Researcher: The target is a STAS domain-containing protein from Leptospiraceae: MEIKDLDYNIQYDEATKTVKFTGSIRLQNLPAYEPIKLFLRDVAKLCQGALLTMDFRELQFVNSSGITTLSMFIIDSRKSATYQIKIKGSLNVSWQSKSLSNFKKLWDQVVLEIS

The starting nanobody, numbered sequentially like the target, is: QVQLVESGGGLVQPGGSLRLSCAASGFTFNEDYDALMGWFRQAPGQGLEAVAAINLSEDFTYYADSVKGRFTISRDNSKNTLYLQMNSLRAEDTAVYYCAALIFDLRRGGYARLYWGQGTLVTVSS

Backbone model:
């Protein structure tokens, strides 16, 4: 499963149960993020009873609507609690050093792996 | 420093109504900031549940299925205050309600910080 755009790529690998975000995502508003929301919902269905890894290490930029979309996904994931989430991040990407810990505050069982 | 202070909780009979308020301070809703604000609740012995959320432009709202049609989230930007109107209250709505804000400082590239209030207790009981 994949969303391919000129400025970004979101790809799910079933073998590793990993969704990888690459590039820069700055869609105009929250409605524009609906395809990404639906993609993540479909990935979650494939990860029932397992560990979903969300790999942000190559996501250089994401705007506020994007962070909102990701945050709502974590909130929805906590509500169902039918899979676990690990987040991979990079200390070299400035938005991540300040924002990824918020996901663990939204759901304390989220595993953060920031390097 | 950002602070969120909830008020409006209390004891109410089933079928009744309450309005919760969340006064935000320490940031200004202007061109320098964006925010997603919302309400979470935790019932006794239960996990935390997202109830409702709204962004600054009000072009996005979220409601949990359990509250749709009964609860309304709104904001008064001039008072820097978030509201939750709770109608047709049920015993299952008994919880501590928390205000939360995910605030983006657009001057610093849109980095977000998540803030929580201390909570306000709502008890729905006869």
């Amino acid at each position: 499963m994949e969303i391919k755009d000129l400025d970004y790529n979101i790809q799910y690998d079933e073998a590793t149960k990993t969704v990888k975000f690459t590039g820069s995502i700055r869609l105009q508003n929250l409605p524009a993020y609906e395809p990404i929301k639906l993609f993540l919902r479909d990935v979650a269905k494939l990860c029932q009873g397992a560990l979903l890894t969300m790999d942000f290490r190559e996501l250089q930029f994401v705007n506020s609507s994007g962070i909102t979309t990701l945050s709502m996904f974590i909130i929805d994931s906590r509500k169902s609690a039918t899979y676990q989430i690990k987040i991979k991040g990079s200390l070299n990407v400035s938005w991540q050093s300040k924002s990824l810990s918020n996901f663990k505050k939204l759901w304390d069982q989220v595993v953060l792996e920031i390097s | 420093q950002v602070q969120l202070v909830e008020s409006g909780g209390g004891l109410v009979q089933p079928g009744g109504s309450l309005r919760l308020s969340c006064a935000a301070s320490g940031f200004t809703f202007n061109e320098d900031y964006d925010a997603l604000m919302g309400w979470f609740r935790q019932a006794p012995g239960q996990g935390l549940e997202a109830v409702a959320a709204i962004n600054l432009s009000e072009d996005f709202t979220y409601y949990a299925d359990s509250v749709k049609g009964r609860f309304t989230i709104s904001r008064d930007n001039s008072k820097n205050t978030l509201y939750l109107q709770m109608n047709s209250l049920r015993a299952e709505d008994t919880a501590v309600y928390y205000c939360a804000a995910l605030i983006f400082d657009l001057r610093r590239g849109g980095y977000a910080r998540l803030y929580w209030g201390q909570g306000t207790l709502v008890t729905v009981s006869s």

Modeller: Every structure and binding outcome here is computed, not measured.

Researcher: Is binding worse or better with p.Asp34Glu, p.Phe60Ile and p.Arg108Glu in the binder?

Modeller: Predicted to be worse. Originally, Asp34 hydrogen-bonds to target Ser64, Phe60 rests on target Leu30, and Arg108 has no stable partner. The variant cannot be placed reliably, leaving the cause open.

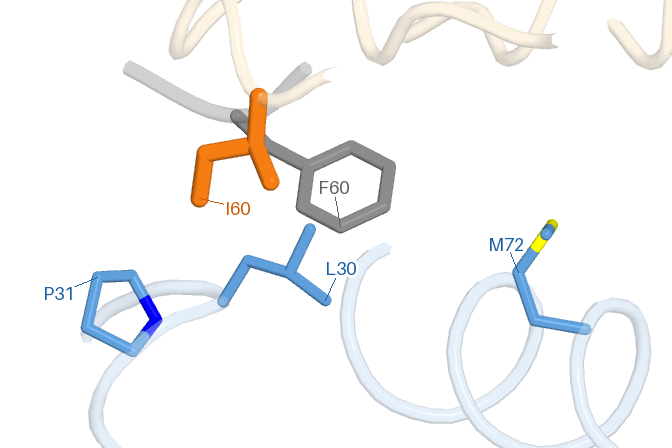
The p.Phe60Ile change (old side chain gray, new orange) near target Leu30, Pro31 and Met72 (blue). Here and below, any dashes link polar atoms that lie close in one sampled model; the text follows the consensus of the predictions, so the two can differ.

Researcher: Is binding diminished in the variant with p.Gly109Thr and p.Arg113Asp?

Modeller: No, predicted binding is enhanced, making this the incumbent. Both CDR3 positions previously just grazed the target. Now Thr109 lies against target Phe61, and Asp113 forms a salt bridge with target Lys98. Either added packing or complementary charge could help.

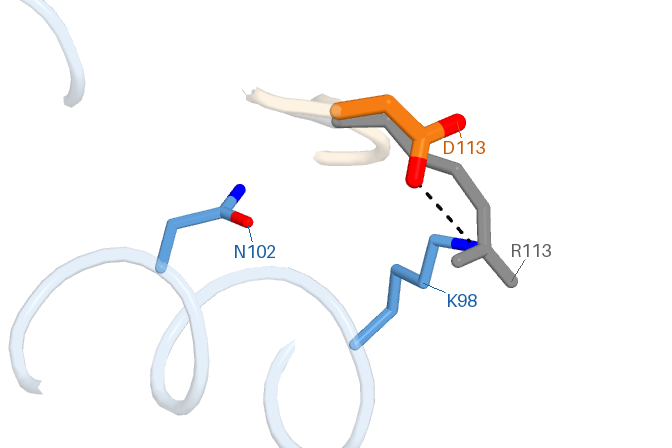
The p.Arg113Asp change near target Lys98 and Asn102.

Researcher: Would p.Asn55Leu, p.Phe104Gln and p.Ala112His be considered affinity-maturing?

Modeller: Yes, they mature predicted affinity and carry forward. In CDR2, Leu55 packs against target Leu30 and Thr68, where asparagine only brushed Leu30. Gln104 keeps phenylalanine's packing and adds hydrogen bonds to target Thr68 and the Ser64 backbone. His112 keeps alanine's backbone bonds while settling against target Ile67, Ser99 and Asn102. The Asp113 salt bridge disappears, and no change can be credited alone.

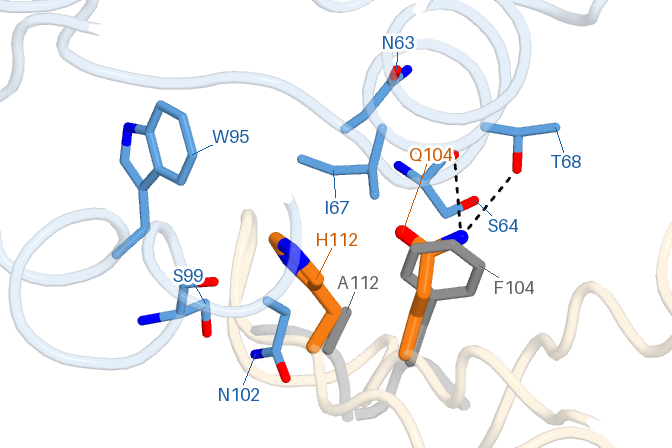
The p.Ala112His and p.Phe104Gln changes among target Ser64, Ile67, Thr68, Ser99 and Asn102.

Researcher: Say the binder gets p.Leu55Arg, p.Tyr111Gln and p.His112Gln. Gain, loss, or no real change?

Modeller: A large predicted loss, with no dependable pose. The incumbent's Tyr111 lies against target Ser94, Trp95 and Lys98. Replacing it alongside Leu55 and His112 may strip packing from several helical patches.

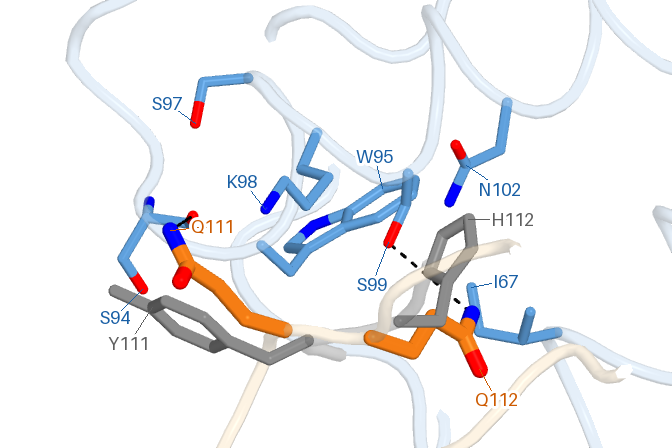
The p.His112Gln and p.Tyr111Gln changes near target Ile67, Trp95, Lys98 and Ser99.

Researcher: Should I expect p.Tyr111Asp alone to leave binding intact, or change it?

Modeller: Expect a change, much for the worse. Of tyrosine's target partners, aspartate keeps only Trp95, and binder Gln104 loses target Ile67 and Thr68. A small charged group probably substitutes poorly for the ring.

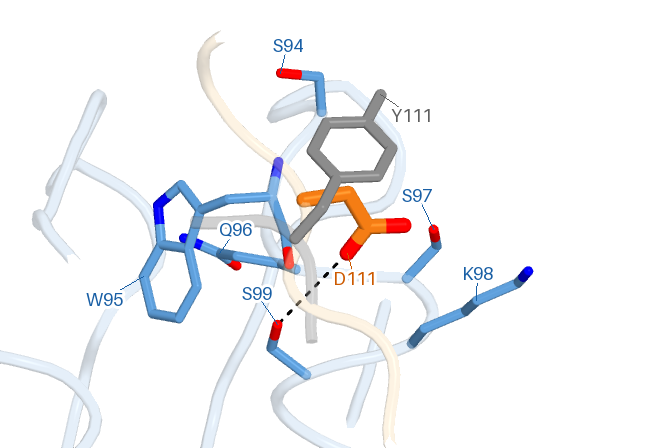
The p.Tyr111Asp change beside target Ser94, Trp95 and Lys98.

Researcher: Explain briefly how p.Gly110Pro with p.Tyr111Asp changes binding.

Modeller: The pair sharply erodes predicted binding. Gly110 makes a backbone hydrogen bond with target Val62; proline, lacking an amide hydrogen, instead leans on target Phe61. Asp111 hardly reaches tyrosine's partners and is damaging alone, so proline's share is unclear.

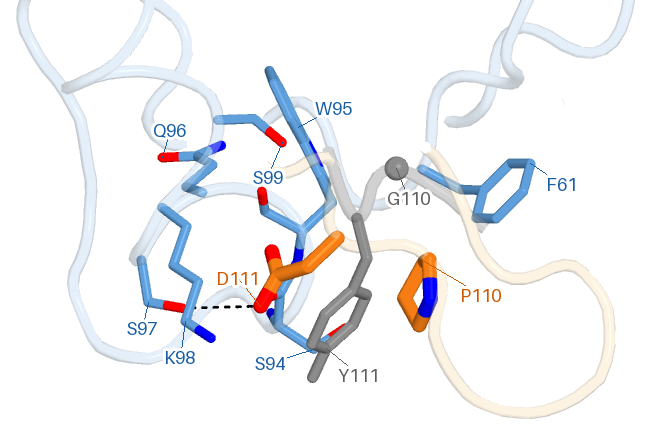
The p.Tyr111Asp and p.Gly110Pro changes near target Phe61, Trp95 and Lys98.

Researcher: Is binding worse or better with p.Asp113Pro?

Modeller: Far worse, by prediction, with no reliable placement. The incumbent's Asp113 only grazes target Asn102, so contacts don't explain this. Proline may distort the CDR3 backbone.

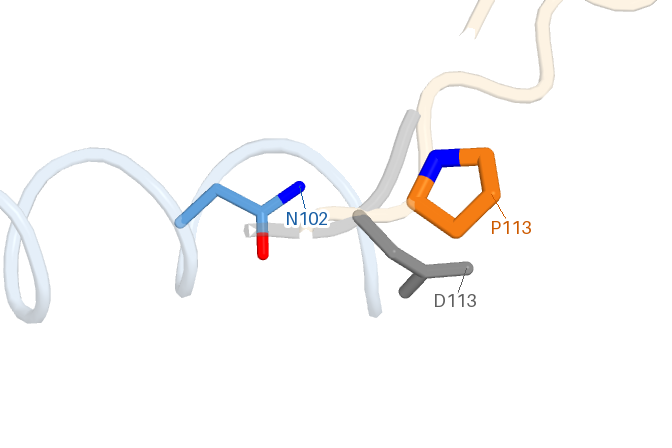
The p.Asp113Pro change beside target Asn102.

Researcher: Is binding diminished with p.Glu58Tyr and p.Asp113Asn?

Modeller: Yes, predicted binding is greatly diminished. In CDR2, Glu58 hydrogen-bonds to target Ser65 and the Leu30 backbone. Tyrosine may not reproduce those bonds, but the pose is uncertain and neither change is isolated.

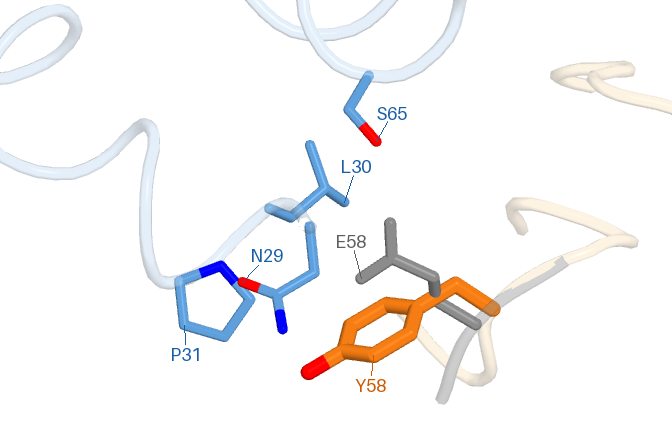
The p.Glu58Tyr change, overlaid on the incumbent's pose, near target Asn29, Leu30 and Ser65.

Researcher: Would p.Leu55Val with p.Asp113Pro mature affinity?

Modeller: No, they severely erode modelled affinity, leaving no trustworthy pose. Valine may fall short of leucine's reach to target Leu30 and Thr68, though the proline alone could account for the outcome.

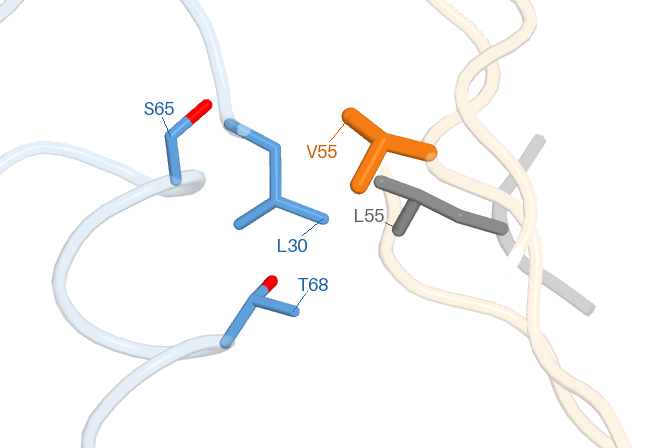
The p.Leu55Val change near target Leu30, Ser65 and Thr68.

Researcher: Suppose we introduce p.Phe60Val and p.Leu114Met. Gain, loss, or no real change?

Modeller: A heavy computed loss. Phe60 ordinarily meets target Leu30, while Leu114 nestles against target Asn102, Lys105 and Leu106. Both replacements are hydrophobic, so shape may matter, but the variant's contacts are unresolved.

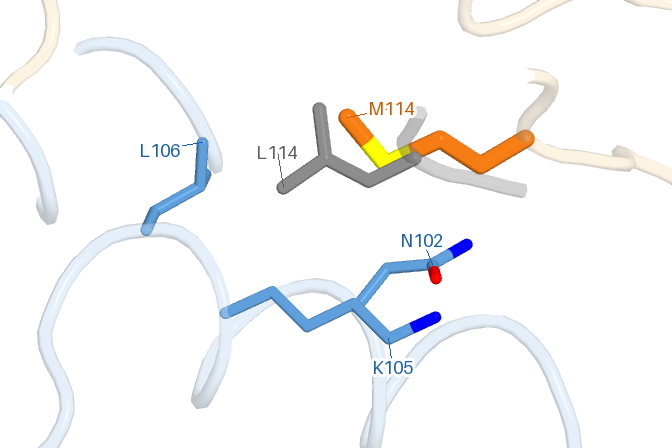
The p.Leu114Met change beside target Asn102, Lys105 and Leu106.

Researcher: Should I expect p.Leu55Gly and p.His112Phe to leave binding intact?

Modeller: Expect a change for the worse. Gly55 gives up leucine's packing. Phe112 keeps histidine's packing and adds target Phe103, but drops a hydrogen bond to the target's Ser99 backbone. Binder Leu114 also loses its bond to target Asn102. These losses plausibly outweigh the gains.

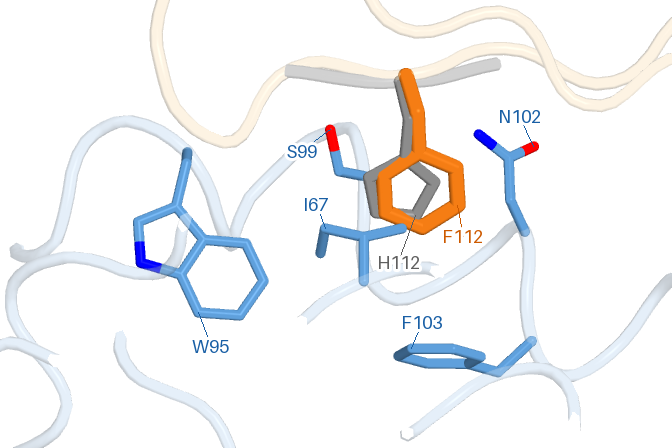
The p.His112Phe change among target Ile67, Ser99, Asn102 and Phe103.

Researcher: How do p.Thr109Asn and p.Leu114Ser change binding?

Modeller: They boost predicted binding, giving a new incumbent. Local contacts don't explain it: Asn109 only skims target Arg26 and Phe61, and Ser114 loses leucine's packing. The binder shifts, however, moving framework Phe40 from target Ile75 to Leu106, and framework Leu48 from target Arg78 to Lys105. The smaller serine may allow this reseating.

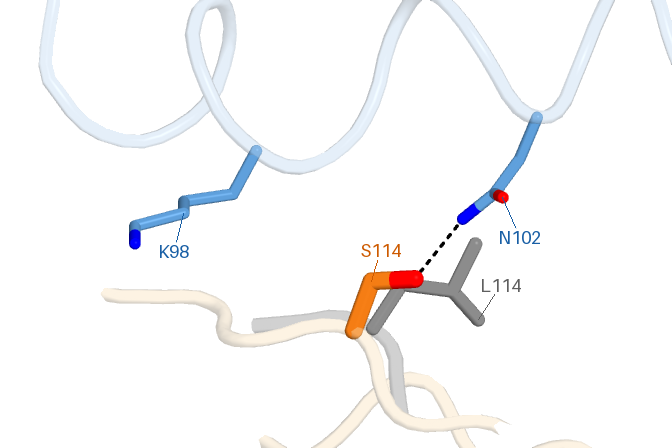
The p.Leu114Ser change near target Lys98 and Asn102, with the old binder overlaid on the new pose.

Researcher: Is binding worse or better with p.Asn109Gly?

Modeller: Predicted to be worse. Asparagine's light touch on target Arg26 and Phe61 disappears. That is little contact to lose, so added loop flexibility may contribute.

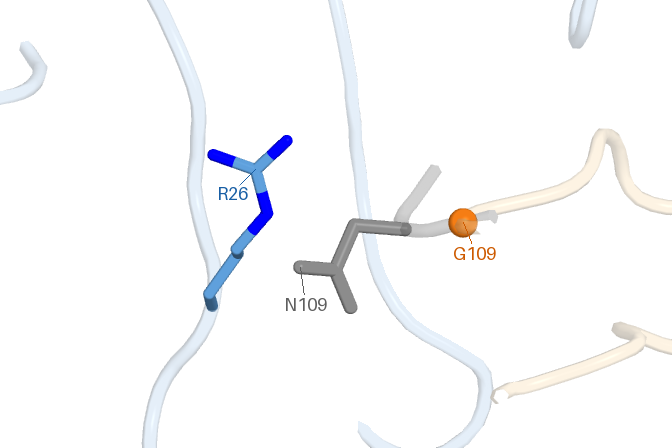
The p.Asn109Gly change beside target Arg26.

Researcher: Is binding diminished in the p.Tyr111Phe variant?

Modeller: No, predicted binding is about the same, and the incumbent stays. Tyr111 now rests only on target Ser94, and phenylalanine finds no lasting contact. The hydroxyl seems dispensable in this pose.

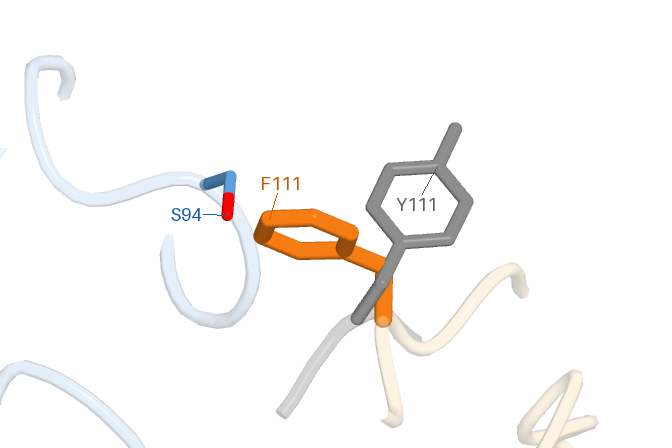
The p.Tyr111Phe change beside target Ser94.

Researcher: Would p.Leu102Met be considered affinity-maturing?

Modeller: Yes, it matures computed affinity and is kept. Leucine at this CDR3 position meets target Ile67; methionine also reaches target Ser99 and Asn102. Its longer, flexible chain probably fits better between those helices.

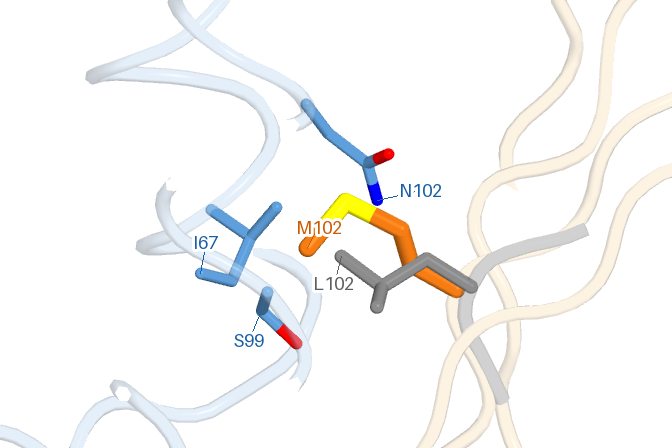
The p.Leu102Met change among target Ile67, Ser99 and Asn102.

Researcher: Say we add p.Glu58Pro, p.Phe60Leu and p.Asp113Glu. Gain, loss, or no real change?

Modeller: A large predicted loss, without a credible pose. Proline cannot supply Glu58's side-chain hydrogen bonding, leucine replaces a ring spanning target Leu30, Thr68 and Met72, and glutamate lengthens the partner of target Lys98. Any could be responsible.

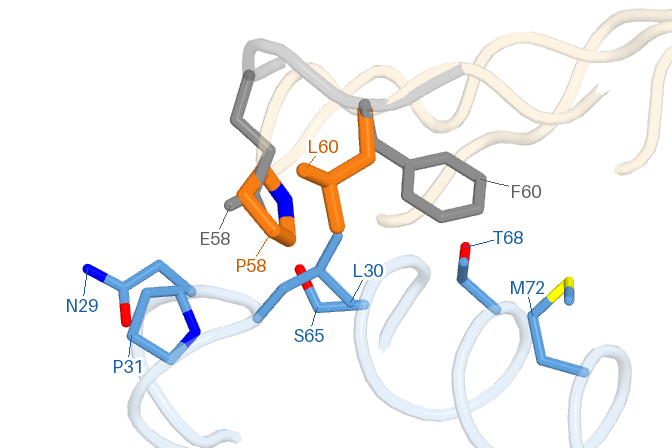
The p.Glu58Pro and p.Phe60Leu changes, overlaid on the incumbent's pose, near target Leu30, Ser65, Thr68 and Met72.

Researcher: Which design ranks best overall?

Modeller: The one carrying p.Asn55Leu, p.Leu102Met, p.Phe104Gln, p.Gly109Asn, p.Ala112His, p.Arg113Asp and p.Leu114Ser. It has a confidently modelled interface and is predicted to bind far better than the start: QVQLVESGGGLVQPGGSLRLSCAASGFTFNEDYDALMGWFRQAPGQGLEAVAAILLSEDFTYYADSVKGRFTISRDNSKNTLYLQMNSLRAEDTAVYYCAAMIQDLRRNGYHDSYWGQGTLVTVSS

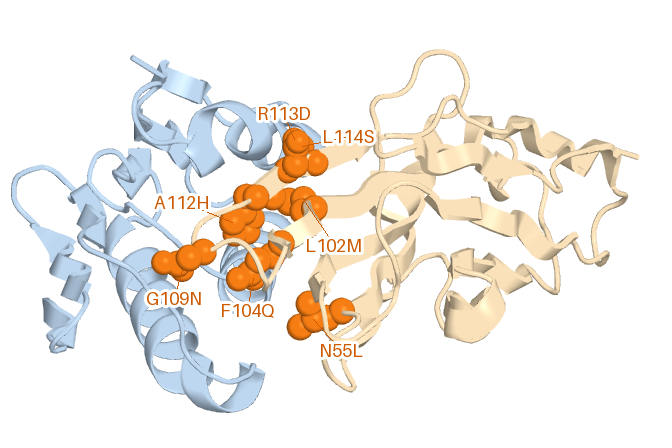
The final complex, with the target pale blue, the binder pale orange and side chains differing from the start as orange spheres.

Researcher: What does this target want from a binder?

Modeller: The predictions favor hydrophobic packing: binder Leu55, Phe60 and Tyr62 across target Leu30, Met72 and Ile75, binder Met102 against target Ile67, and framework Phe40 on target Leu106.

They also favor matched polar partners. In the final model, binder Glu58, Gln104 and Asn109 hydrogen-bond to target Ser65, Ser64 and Arg26, respectively. The binder's His112 bonds to the target's Val62 backbone, its acidic Asp113 pairs with target Lys98, and its small Ser114 bonds to target Asn102. Several arrive in combination, so their individual worth is uncertain.

In the binder, the predictions argue against proline at 113, glycine at 109 and aspartate at 111, where either tyrosine or phenylalanine serves. Replacing Leu55, Glu58 or Phe60 also looks risky, though that evidence comes only from combined changes.